Tuning a nanobody against a bacterial DUF5615 protein

The starting design was a nanobody modelled against a bacterial DUF5615 domain-containing protein. Its CDR3 loop lay along a target strand, while CDR1, CDR2 and part of the framework covered a neighbouring helix.

Target sequence: MKFLVDENVGQSVVRYLVEKGYNVVVATSKELVSREDAFLLNYAFHEERVIITNDKDFGFLVYHQKLPSYGIILFRFTQELPSCKIEALETILSRKPEQILNHFIVASEGKIRSRPLIR

Starting nanobody: EVQLVESGGGLVQAGGSLRLFCAASGFSVRNSHIAWLRQAPGKRREWVATIFPDGPIFYADSVKDRFTISRDNAKNTVSLQMNSLKPEDTAIYFCARLDLRPGGQYILMKLYWGQGTQVTVSS

Residues are numbered sequentially along each chain, not by an antibody scheme. The nanobody's I107 and M109 made backbone hydrogen bonds to the target strand at V24 and V26, and its Y106 nestled among target valines. Its W47, F52 and L98 covered the target helix carrying F39, N42, Y43 and H46. All structures and outcomes here come from computer prediction, and none was measured in an experiment.

The first mutant, F52Q+Q105L, was predicted to bind worse than the start. In CDR2, F52 had rested against the target's N42, Y43 and H46, whereas glutamine only grazed H46. In CDR3, leucine at 105 met the target's V18 much as glutamine had. Losing the aromatic ring seemed the likelier cause, though the two mutations were not separated.

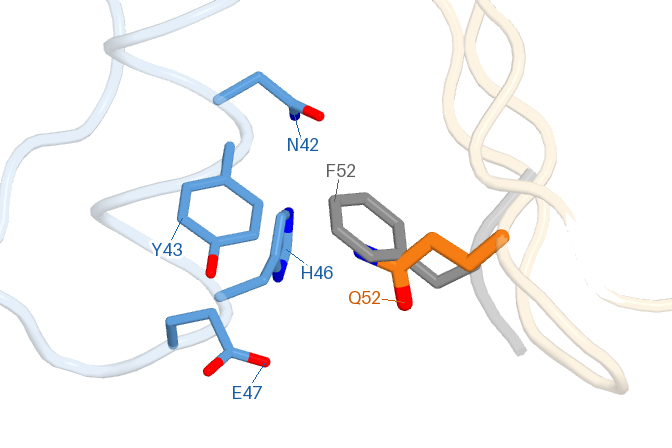
F52Q beside the target's N42, Y43 and H46, with the old side chain in gray, the new one in orange and target residues in blue. Throughout, dashed lines are the polar contacts of just the one model drawn; a bond that most other predictions lack is treated as absent in the text.

Q105A was predicted to be tolerated. Alanine gave up most of the contact with the target's V18, and a hydrogen bond from the nanobody's D54 to the target's H46 also disappeared. Neither interaction appeared essential. With no gain, the starting design remained the current lead.

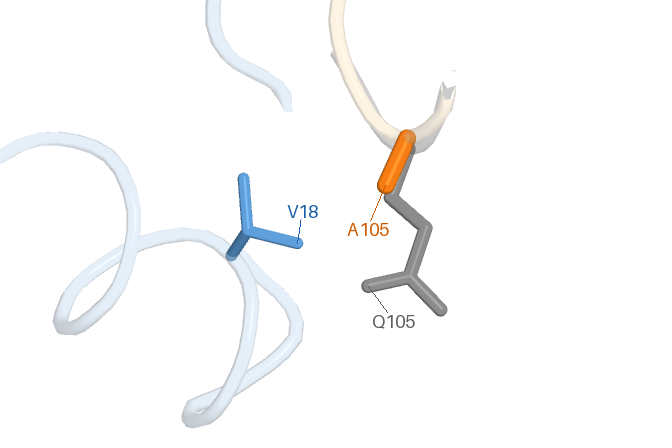
Q105A next to the target's V18.

Computed binding went up with M109L. This CDR3 methionine had reached between the target's strand and helix, touching L4, V25, A27, L40 and Y43. Leucine kept all of these but L4, along with the backbone bond to the target's V26. A branched, less flexible hydrophobic side chain may have suited the hollow better. Elsewhere, the nanobody's T50 gained a hydrogen bond to the target's N42, while its D54 lost the one to the target's H46. This mutant became the current lead.

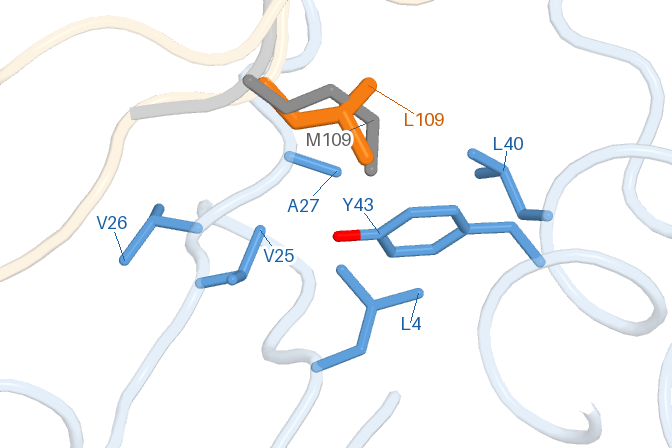
M109L among the target's L4, V25, A27, L40 and Y43.

Y106T+L109H, made on that new lead, was predicted to be severely damaging. Y106 had lain against the target's V14, V18, V24 and V26, and L109 had filled the hydrophobic hollow nearby. The mutant could not be placed reliably, so its contacts were unknown. Shrinking one side chain and putting a polar ring in place of the other plausibly undermined the grip of CDR3, but the blame could not be divided.

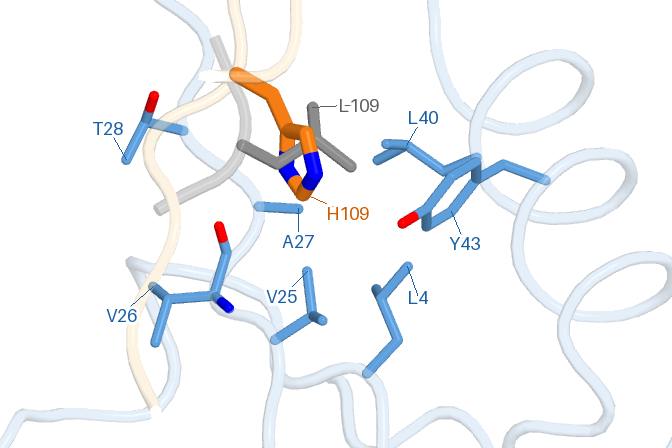
L109H with the target's V25, A27, L40 and Y43.

A35S left computed binding about where it was. The CDR1 alanine had sat against the target's F39, and the more polar serine hardly reached that ring. A few other contacts fell away, including that of the nanobody's H33 with the target's Y43. The interface seemed able to absorb these losses, and the mutation was not kept.

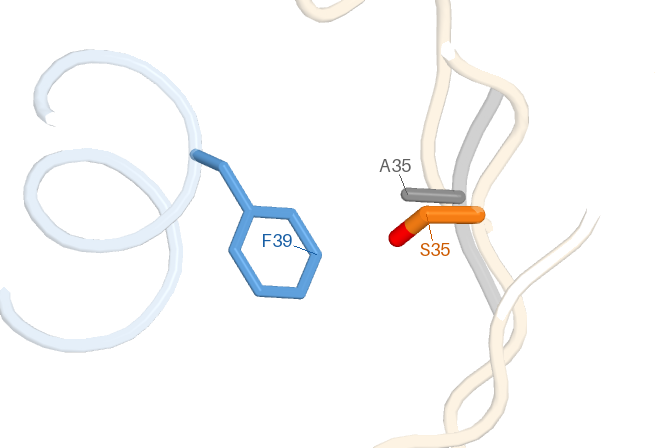
A35S beside the target's F39.

The pair F52I+L111F was predicted to be harmful. Isoleucine at 52 held on to the target's H46 but lost Y43. At 111, in CDR3, phenylalanine stayed on the target's F39 and traded L32 for L40. A salt bridge between the nanobody's R45 and the target's E36 was also lost. Either mutation could have been responsible, and both were dropped.

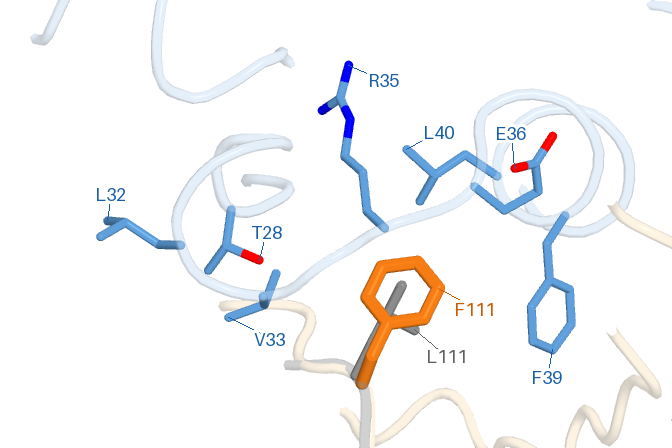
L111F near the target's L32, E36, F39 and L40.

P56I+F58Y was predicted to bind better. In the current lead, P56 had made no lasting contact and F58 had touched only the target's H46. Now isoleucine reached that histidine too, while tyrosine spread across the target's N42, F45 and H46 and hydrogen-bonded to the last. The bond from the nanobody's D54 to the same histidine returned. Fuller coverage of this end of the helix by CDR2 probably explained the gain, though neither mutation could claim it alone. Both joined M109L in the current lead.

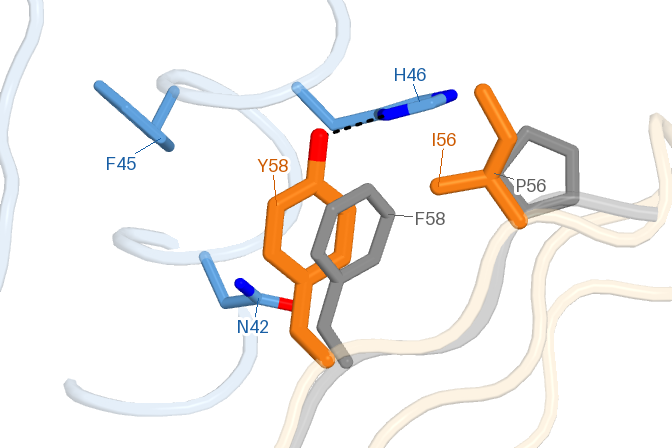
P56I+F58Y alongside the target's N42, F45 and H46.

I107K was predicted to be harmless. Lysine preserved the backbone hydrogen bonds to the target's V24 and V26 but lost isoleucine's contact with V25, which the nanobody's L100 picked up. Strand pairing uses main-chain atoms, which may be why such a different side chain was accepted. The current lead stayed as it was.

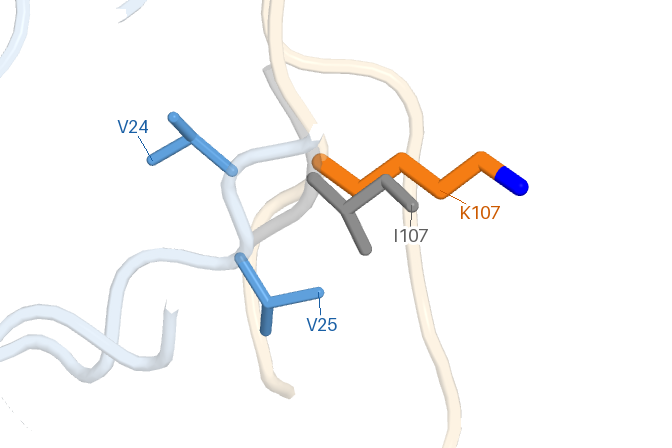
I107K by the target's V24 and V25.

F52Y made no real difference to computed binding. Tyrosine kept the ring against the target's Y43 and H46, and added hydrogen bonds to the target's N42 and the helix backbone. Meanwhile, the nanobody's T50 lost its bond to that asparagine. The polar gains and losses may have cancelled, and phenylalanine was retained.

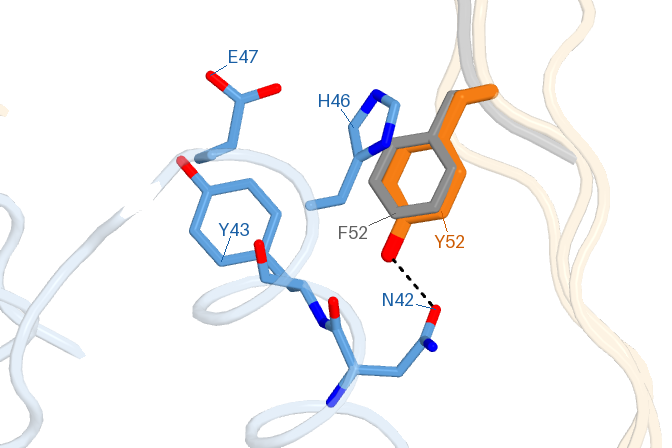
F52Y against the target's N42, Y43 and H46.

With L111F alone, computed binding went down. Leucine had touched the target's E36 and F39, and phenylalanine added S29 and L40 to these. However, the nanobody's framework residue L37 lost contact with the target's F39. The larger ring may have crowded a space that leucine already fitted, a reminder that touching more residues need not mean fitting better.

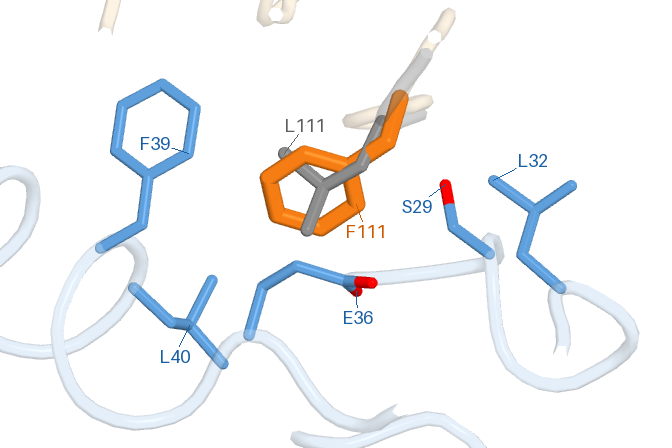
L111F among the target's S29, E36, F39 and L40.

I107E was predicted to be tolerated, and it was not carried forward. Like lysine, glutamate kept the backbone bonds to the target's V24 and V26 while the nanobody's L100 took over the contact with the target's V25. Similar results with opposite charges suggested that this position worked mainly through its backbone.

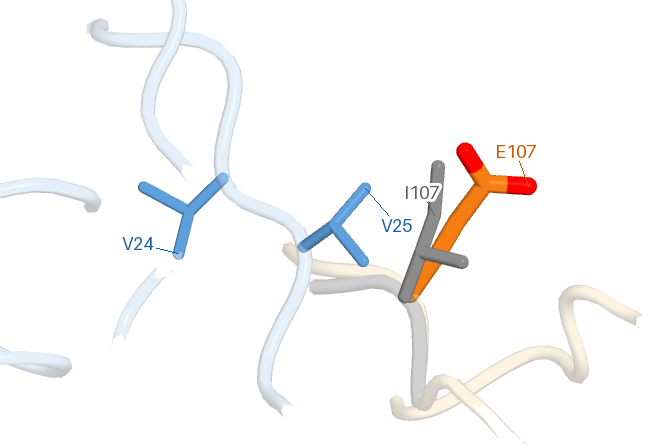
I107E by the target's V24 and V25.

Computed binding held steady with R97Q. This arginine at the base of CDR3 had made no consistent contact with the target, and glutamine merely brushed the target's F39. The current lead was unchanged. The nanobody's L37 again lost its contact with that ring, so this loss alone was unlikely to explain the L111F result.

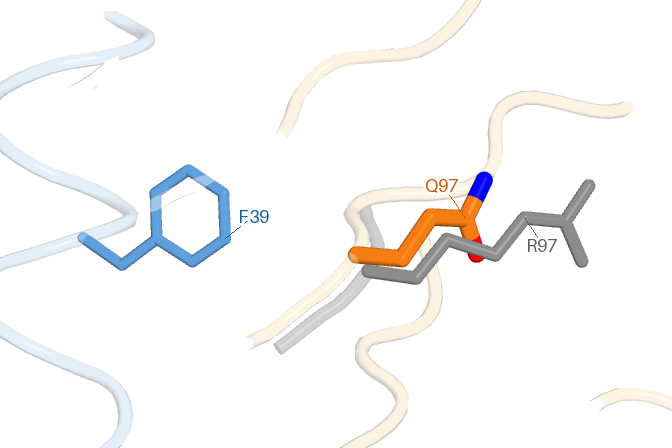
R97Q near the target's F39.

I107K+L111F was predicted to bind worse. Lysine maintained the strand pairing. Phenylalanine left the target's E36, stayed on F39, and reached E31 and L40, with a backbone hydrogen bond to E31. At the same time, the nanobody's L109 lost its hold on the target's L40. Since I107K alone had been neutral and L111F alone harmful in the predictions, the ring was the probable culprit, perhaps by intruding on its neighbour.

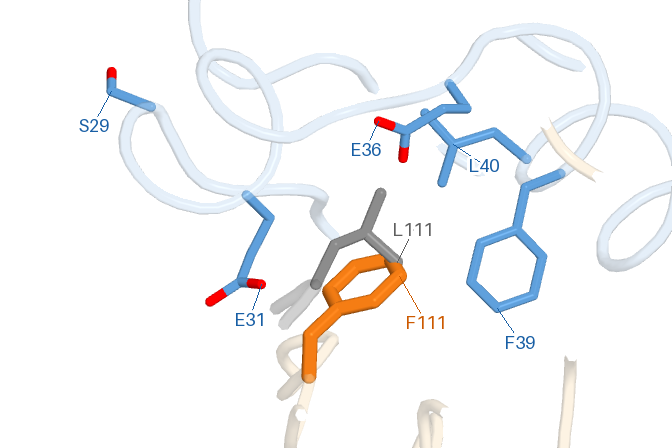
L111F with the target's E31, E36, F39 and L40.

F52Y+Q105G was predicted to be harmless. Tyrosine again hydrogen-bonded to the target's N42 as the nanobody's T50 let go of it, and glycine gave up nearly all contact with the target's V18. This agreed with the earlier results for F52Y and Q105A. Neither mutation was adopted.

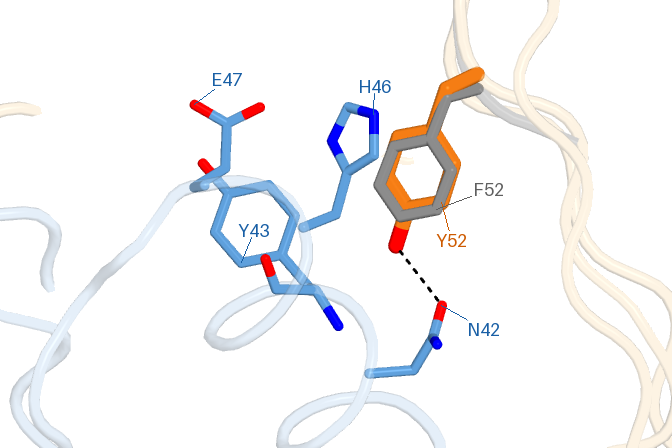
F52Y beside the target's N42, Y43 and H46.

Y58N was predicted to be damaging. Asparagine touched the target's N42 and hydrogen-bonded to it, but lost tyrosine's contacts with the target's F45 and H46, including the hydrogen bond to the histidine. A small polar side chain apparently could not replace a ring spanning this stretch of helix, so tyrosine stayed.

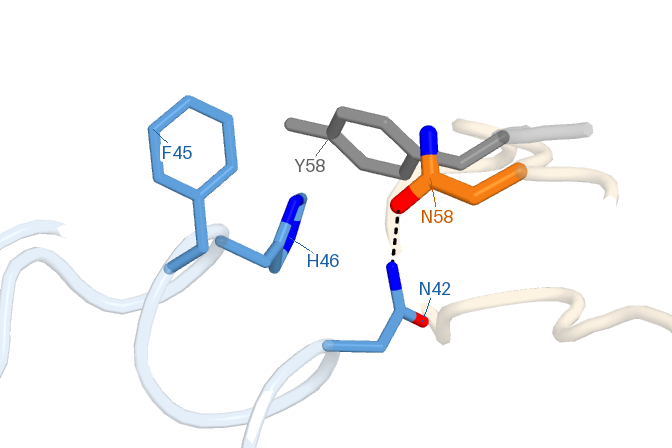
Y58N next to the target's N42, F45 and H46.

The best design overall carried P56I+F58Y+M109L. It was predicted to bind far better than the start, with moderate confidence in the modelled interface.

Final nanobody: EVQLVESGGGLVQAGGSLRLFCAASGFSVRNSHIAWLRQAPGKRREWVATIFPDGIIYYADSVKDRFTISRDNAKNTVSLQMNSLKPEDTAIYFCARLDLRPGGQYILLKLYWGQGTQVTVSS

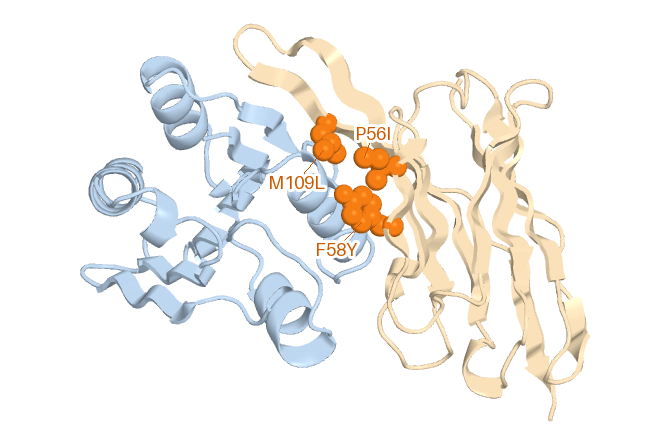
The whole final complex, with the target in pale blue, the nanobody in pale orange and the side chains of P56I+F58Y+M109L as orange spheres.

Against this target, the predictions favored a binder that paired with the strand at V24 and V26 and covered the helix from F39 to H46. In the nanobody's CDR3, that meant leucine at 109 for the hollow between strand and helix, leucine at 111 against the target's F39, and probably a large ring at 106 for the target's valines, although that position was never changed alone. In CDR2, they favored phenylalanine or tyrosine at 52, and isoleucine at 56 together with tyrosine at 58 around the target's H46.

The nanobody's position 107 accepted either charge with its backbone pairing intact, 105 accepted very small residues, and A35S and R97Q made little difference. The changes to avoid, by these predictions, were phenylalanine at 111, asparagine at 58 and above all Y106T+L109H. Removing the ring at 52 also looked risky, though it was only tried alongside other mutations.